# Tuning a nanobody against a phage tail protein

The target was a phage tail protein, possibly a single domain of it, and the binder was a 120-residue nanobody (VHH).

Target sequence: MIEINGTQHEQFVWVDEFNYQAIAEQSERALNGAPHIEKTAIHVGRPITLQSQLESATIYKALFAHATSTLTDFTITIRGTVYQVMWDHSQQPVTGTPIAMYSDAEPEHFQDVTLKLKTV

Starting nanobody: EVQLVESGGGLVQPGGSLTLSCAASGFTFSHFIMAWYRQAPGKKRELVAGIYGEGFAFYDDSVKGRFTISRDNAKNSVYLQMNSLRAEDTAVYYCAREGPSPSPSGRAVWGQGTLVTVSS

Co-folded model of the target and the binder:
């Protein structure tokens, strides 16, 4: 179970939890010229990709709106552990495939909804 | 059992204001996105506004700047402040608890609706 803004999202899975190596993040921070690298080197900039197979259009719009307006860090909770994160705007932070492929109908659901976050 | 009871609808002149209320019971209110939908005669029910458990709000473009959604988690209530009302805002307004997208165990719950009529 994953919590975002006090709201529980039961269908999201952390798909890249076990695919992260700290050394790659350390190199990226050095290229960006960050002056305080060693203080946050362990988990700074770690990707957190969450994926859901199916979400309602309202839930998708809520996540999309949050990503569009929230440009600073916030917290999420994954299995009781709190992470300080921000949306990864170097990518598309909220994506999904609409289920209503006709141009004159609004989708009621989105499939393969993907959230791209990073630790701070 | 989950219940949502809307109130506050009525007849109002164009340019007027109205506050809708929704009293919720039977679930952990703060864990859910709450939303307002509306349905005008001959039209599909459409999202008006939604709000996260911790208060992040999002709006349909047609009501941005005129409507404000809010919630009081201590009172298990969600509100819709409607200002600068127009004839096209005439509809039955529904309070909803957003659930996980269509699973056998997760269903959106709707209130009975409250009629808002904007006419001179």
């Amino acid at each position: 179970m994953i919590e975002i803004n006090g709201t529980q999202h039961e269908q999201f899975v952390w798909v890249d939890e076990f695919n992260y190596q700290a050394i790659a993040e350390q190199s990226e921070r050095a290229l960006n010229g960050a002056p305080h690298i060693e203080k946050t080197a362990i988990h700074v900039g770690r990707p957190i990709t969450l994926q859901s197979q199916l979400e309602s259009a309202t839930i998708y719009k809520a996540l999309f709106a949050h990503a569009t307006s929230t440009l600073t860090d916030f917290t999420i909770t994954i299995r009781g552990t709190v992470y300080q994160v921000m949306w990864d705007h170097s990518q598309q932070p909220v994506t999904g495939t609409p289920i209503a492929m006709y141009s004159d109908a609004e989708p009621e659901h989105f499939q393969d909804v993907t959230l791209k976050l990073k630790t701070v | 059992e989950v219940q949502l009871v809307e109130s506050g609808g009525g007849l109002v002149q164009p340019g007027g204001s109205l506050t809708l209320s929704c009293a919720a019971s039977g679930f952990t209110f703060s864990h859910f996105i709450m939303a307002w939908y509306r349905q005008a005669p001959g039209k599909k029910r459409e999202l008006v506004a939604g709000i996260y458990g911790e208060g992040f709000a999002f709006y349909d473009d047609s009501v941005k700047g005129r409507f404000t959604i809010s919630r009081d988690n201590a009172k298990n209530s969600v509100y819709l402040q409607m200002n600068s009302l127009r004839a096209e805002d005439t509809a039955v307004y529904y309070c909803a608890r957003e659930g996980p997208s269509p699973s056998p165990s997760g269903r959106a719950v709707w209130g009975q609706g409250t009629l808002v009529t904007v006419s001179s």

The site on the target combined an N-terminal stretch of strand and loop (I4 to Q11), a short strand (L54 to S56) and one face of a helix (T58 to S69). At the start, the nanobody's CDR1 lay against the N-terminal stretch, while CDR2 spanned that stretch and the helix. CDR3 reached all three parts, and framework residues Y37 and L47 met target T58.

Numbering is sequential along each chain, not by an antibody scheme, and residues belong to the binder unless marked as the target's. All structures and binding outcomes were computed, not measured. Each design was compared with its parent, the best design up to that point.

## CDR2 on the helix and CDR3 beside the short strand

Design 1 combined F56V and E98T, and it seemed from the prediction to bind less strongly than the parent. F56 had rested on target A65, H66 and S69, and E98 on target T58. The variant could not be placed reliably, so its new contacts were unknown. Both replacements were shorter and branched near the backbone, and may have fallen short of the helix.

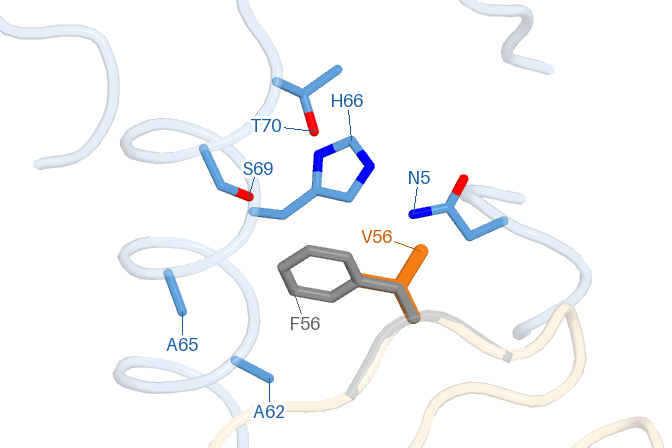
F56V is overlaid on the parent's pose near target A65, H66 and S69, with the old side chain gray, the new one orange and target residues blue. The close-ups each come from a single predicted structure, whose polar contacts are dashed; the description keeps to bonds found in a majority of the models.

In design 2, Y52L and G53S together impaired predicted binding. Y52 had lain against target N5 and A62 and hydrogen-bonded to the backbone of target A62 and L63, while the G53 backbone bonded to target T7. No dependable pose emerged. Leucine lacks tyrosine's hydroxyl, and serine needs more room than glycine, so either edit could have been responsible.

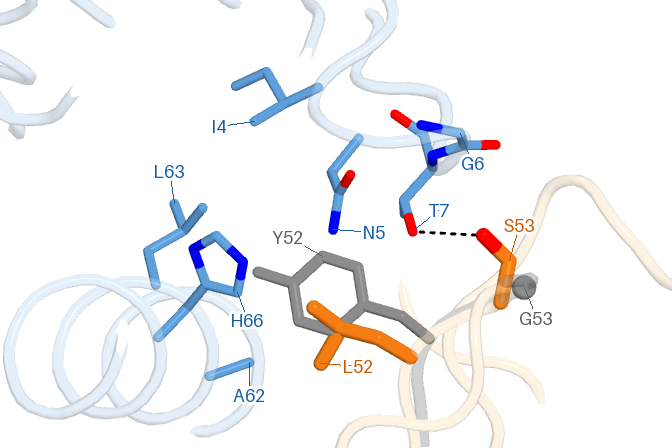
Y52L and G53S are shown with target N5, T7, A62 and L63.

For design 3, Y52T with F56L, the computed call was worse. The edits removed the rings that had met target A62 at one position and target A65, H66 and S69 at the other. The new arrangement was uncertain, but smaller side chains plausibly covered less of the helix.

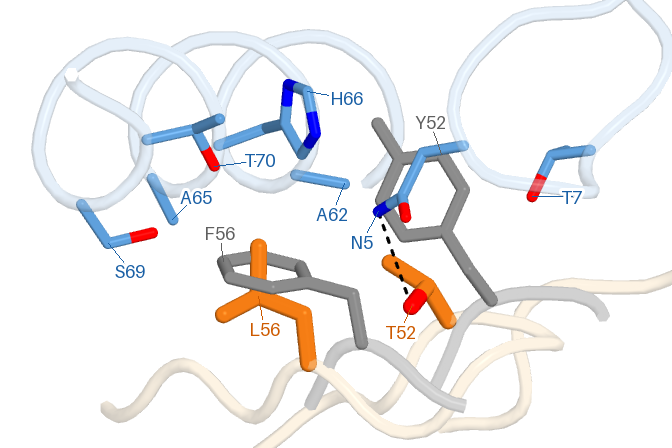
Y52T and F56L appear beside target N5, A62, A65, H66 and S69.

Design 4 carried Y52H alone and appeared to bind more weakly than the parent in the prediction. Its contacts could not be assigned with confidence. Histidine is both aromatic and polar, but it is shorter than tyrosine and may not have reached the backbone of target A62 and L63.

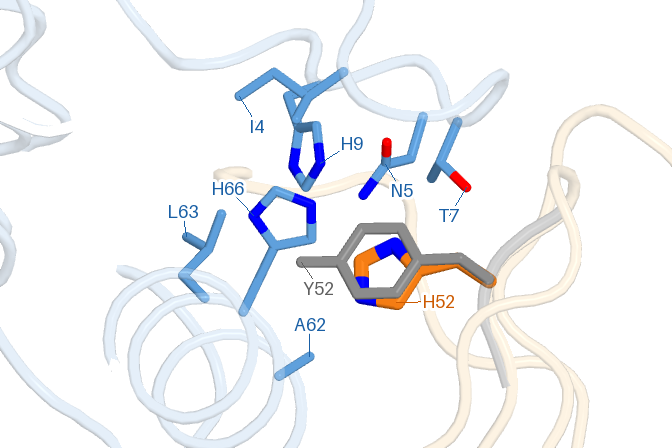
Y52H is overlaid on the parent's pose near target N5, T7, A62 and L63.

Introducing E98N and S101L in design 5 reduced modelled binding. E98 had touched target T58, and S101 had touched target E55. With no trustworthy pose for the variant, the cause stayed open: asparagine shortened one side chain and removed its charge, while leucine put a greasy group where serine had met an acid.

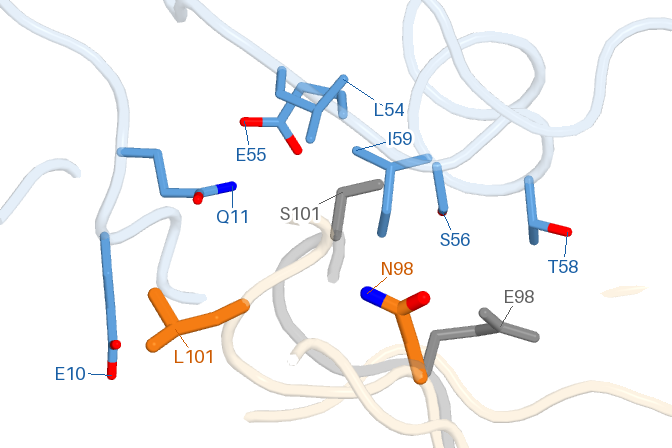
E98N and S101L are overlaid on the parent's pose near target E55, S56 and T58.

Design 6 paired F56L with F58S, and the predicted verdict was worse. The two phenylalanines had covered the helix between them, with F58 lying on target T58, A62 and A65. The variant's placement was unresolved. Losing both rings probably sacrificed nonpolar packing, since small alanines leave a shallow surface that suits broad side chains.

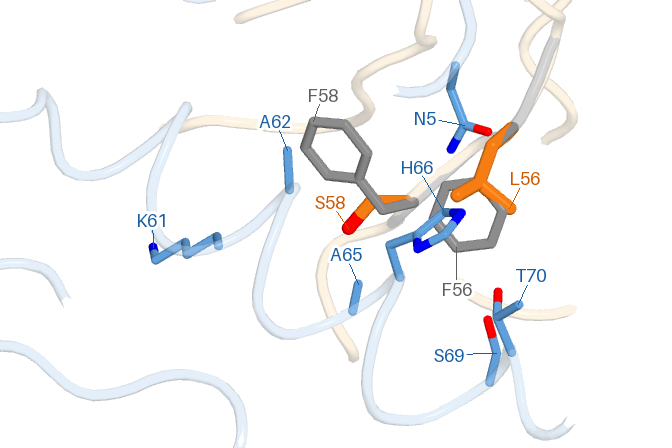
F56L and F58S are overlaid on the parent's pose along target K61, A62, A65 and H66.

Design 7, with F56S and S101L, was predicted to hold the target less tightly than the parent. It gave no reliable picture of what replaced the F56 contacts on the helix or the S101 contact with target E55. Both designs containing S101L had lost ground, but neither isolated its effect. The starting nanobody remained the parent.

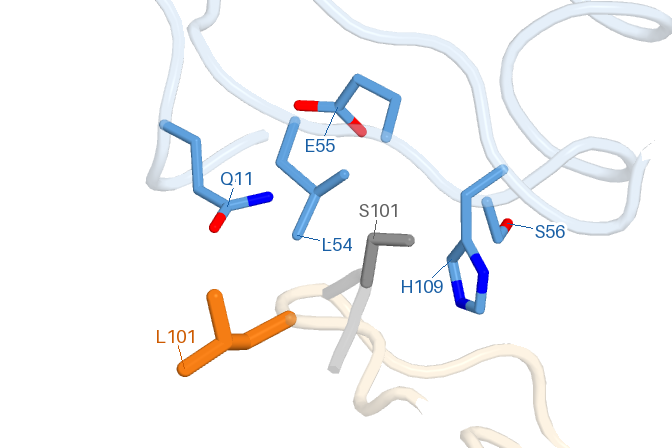
S101L is shown with target Q11, L54, E55 and S56.

## The CDRs along the N-terminal stretch

In design 8, I33L and P100S greatly improved predicted binding, and both were carried forward. I33 had leaned on target T7, whereas L33 lightly brushed target T7, T58, I59 and A62. P100 had simply rested against target E10 and Q11; S100 hydrogen-bonded to the former and, through its backbone, to the latter. Elsewhere, E98 gained a hydrogen bond to target S56, while E54 lost one to the backbone of target G6 and sat near the like charge of target E3.

Replacing proline with serine frees a backbone NH and adds a hydroxyl, which plausibly suited this polar loop. However, neither edit was tested alone, so the credit belonged to the pair.

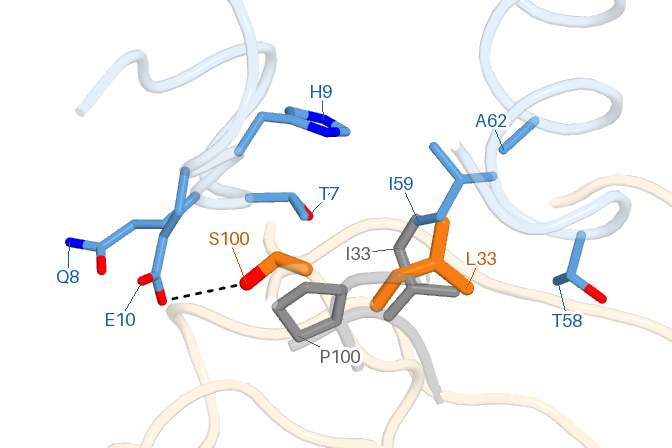
I33L and P100S appear with target T7, E10, T58, I59 and A62.

For design 9, Y52E with E54R, the computed call was far worse than the new parent. Y52 had bonded to the helix backbone, and E54 had lain against target N5 and G6. Arginine might have been expected to suit nearby target E3, yet no credible pose formed. Its bulk, the loss of the tyrosine or the combination may have disrupted CDR2.

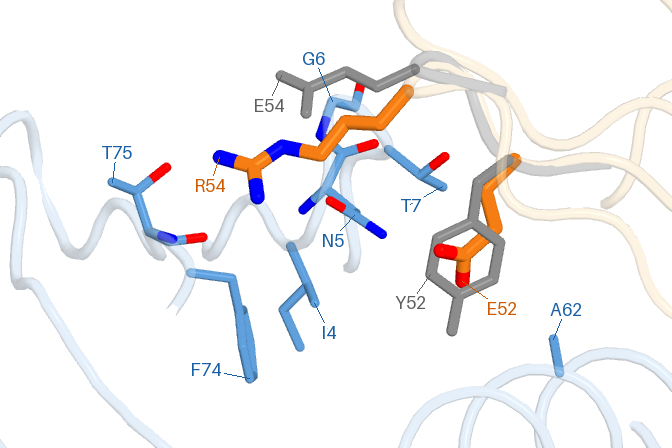
Y52E and E54R are overlaid on the parent's pose near target N5, G6, T7 and A62.

## The helix face and its flanks

Design 10 carried E98W and seemed, as modelled, to bind far less strongly than the parent. E98 had hydrogen-bonded to target S56 while nestling against target T58 and I59. Tryptophan's contacts could not be established, but its rigid double ring was probably too large for this spot at the start of the helix.

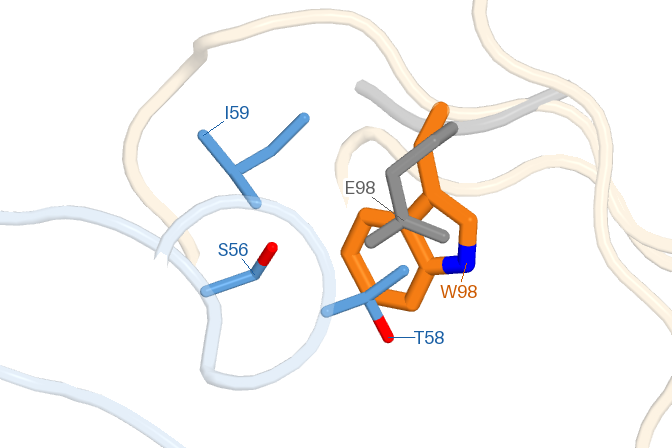
E98W is shown beside target S56, T58 and I59.

Adding F56Y and P102E in design 11 weakened predicted binding. Y56 kept the ring's contacts and added hydrogen bonds to target S69 and the backbone of target A65. P102 had grazed target Q11, whereas E102 found no lasting partner, and the bond from E98 to target S56 disappeared. Losing proline's rigidity or adding an acid near an acidic surface may have outweighed the new bonds, although the tyrosine could not be judged separately.

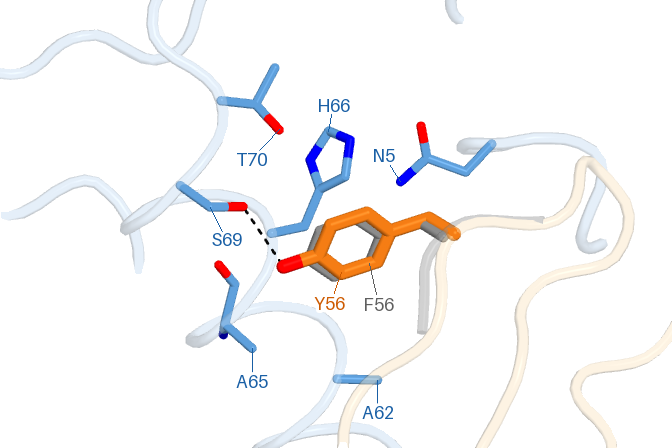
F56Y appears with target A65, H66 and S69.

Design 12 made the single edit L33Q, and the predicted verdict was far worse. L33 had only light contact with target T7, T58, I59 and A62, yet glutamine left the complex without a dependable pose. Leucine probably filled a largely nonpolar space where an amide was costly to bury. Even a lightly touching residue could therefore matter.

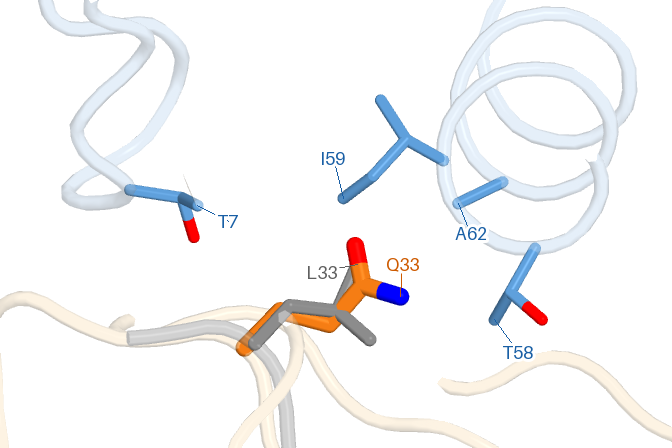
L33Q is shown among target T7, T58, I59 and A62.

Design 13, with E98F, appeared to bind less well than the parent in the prediction. F98 lay against target S56, T58 and I59 but could not make glutamate's hydrogen bond, and both L47 and F58 lost contact with target T58. The ring may have pushed its neighbours off the helix, consistent with the larger penalty for bulkier tryptophan.

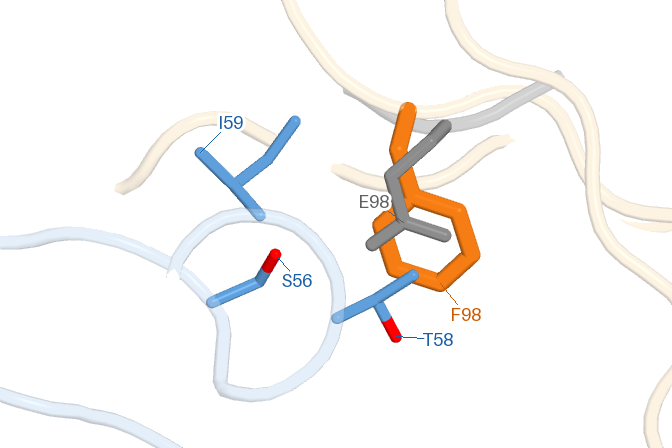
E98F appears beside target S56, T58 and I59.

When introduced in design 14, S103R left predicted binding about unchanged, and it was not kept. Serine and arginine each only skimmed target E10, so the added charge yielded no salt bridge there. S100 switched its hydrogen bonding from target E10 to target E55 and the backbone of target S56. Meanwhile, E98 lost its bond to target S56, and K44 lost a salt bridge to target E108. These gains and losses may have cancelled.

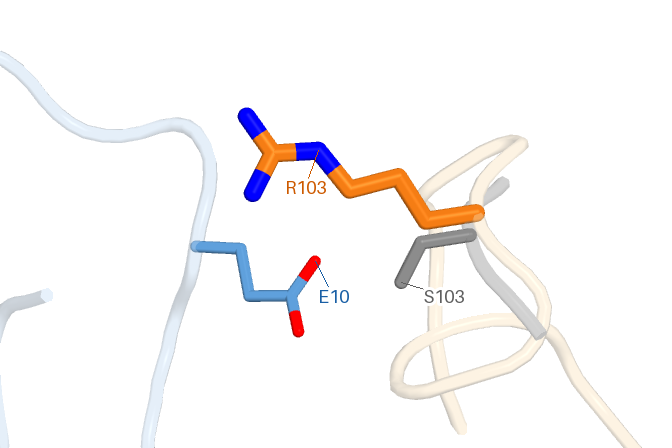
S103R is shown with target E10.

For design 15, F56L alone, the computed call was worse. Phenylalanine had spanned target A65, H66 and S69, but leucine reached only target H66. E54 lost a backbone bond to target N5, E98 lost its bond to target S56, and S100 switched partners as in design 14. This isolated edit suggested that position 56 needed the breadth of a ring as well as a nonpolar surface.

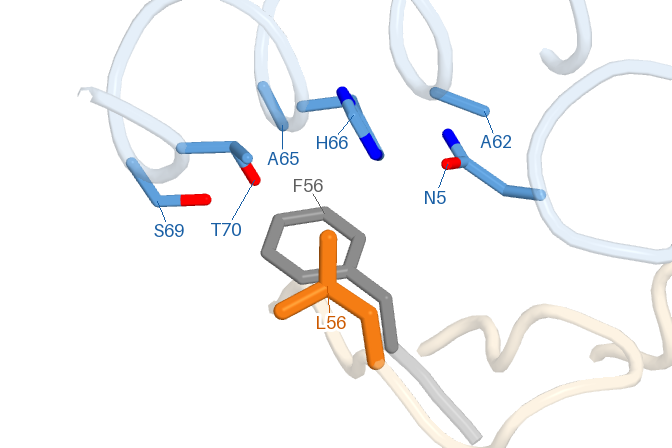
F56L appears against target A65, H66 and S69.

## The CDR3 base and the CDR2 turn

Design 16 carried A108R and seemed from the prediction to bind more strongly, so it became the parent. A108 had made no persistent contact, while R108 just reached target S56 and T58. S100 again turned from target E10 to target E55 and S56, and this time E98 kept its hydrogen bond. The S100 switch had also accompanied unchanged and worse outcomes, so it could not explain the gain alone. Arginine's charge may have complemented the acidic surroundings, but its direct contacts explained little.

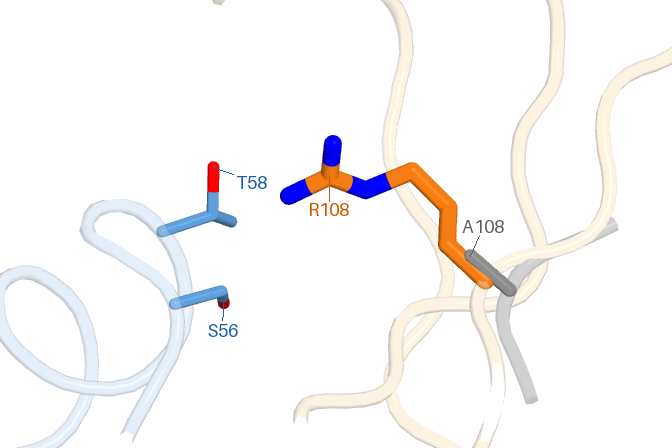
A108R is shown near target S56 and T58.

In design 17, Y52E and E54N improved predicted binding, and both were kept. E52 gave up tyrosine's contacts with the helix, stayed against target N5 and hydrogen-bonded to target T7. N54 retained the backbone bond to target N5 without placing a negative charge near target E3. G53 gained its own backbone bond to target N5, and F58 met target K61, although H31 lost a hydrogen bond to target Q8 and F56 left target S69.

The turn may have settled more closely along the N-terminal stretch. Charge relief alone was an incomplete explanation, because design 9 had also removed the acid at 54. That design shared Y52E but had arginine at 54 and lacked A108R, so the value of E52 probably depended on its context.

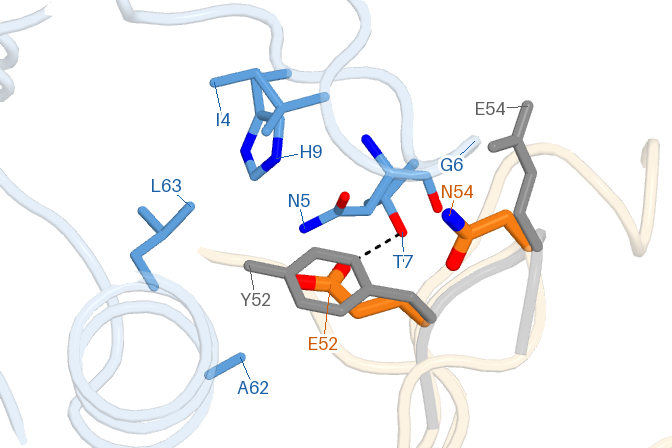
Y52E and E54N appear with target N5, G6, T7, A62 and L63.

## The whole interface

Design 17 was the best overall, with predicted binding far better than the start. It carried I33L, Y52E, E54N, P100S and A108R.

Final nanobody: EVQLVESGGGLVQPGGSLTLSCAASGFTFSHFLMAWYRQAPGKKRELVAGIEGNGFAFYDDSVKGRFTISRDNAKNSVYLQMNSLRAEDTAVYYCAREGSSPSPSGRRVWGQGTLVTVSS

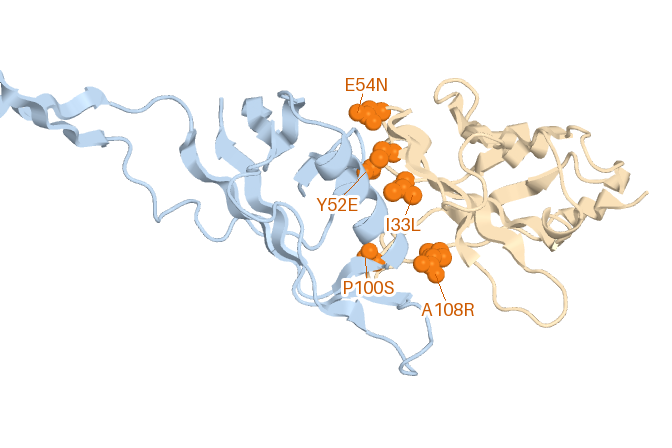
The final complex is shown with the target pale blue, the binder pale orange and side chains that differ from the start as orange spheres.

On the target's helix, the predictions favored nonpolar coverage: leucine at 33 and phenylalanine at 56, alongside F58 and the unedited Y37 and L47. Along the N-terminal stretch, they favored backbone hydrogen bonds from H31, G53 and position 54, with E52 and a neutral N54 supported as a pair. In CDR3, they favored polar side chains: glutamate at 98, arginine at 108 and serine at 100 (tested only together with L33), with S101, S103 and S105 bonding to target E10.

The predictions argued against bulky rings at 98, glutamine at 33, smaller side chains at 56 and the pairing of E52 with R54. Replacing Y52 was favored only in the design with N54, where CDR2 gained other hydrogen bonds in return.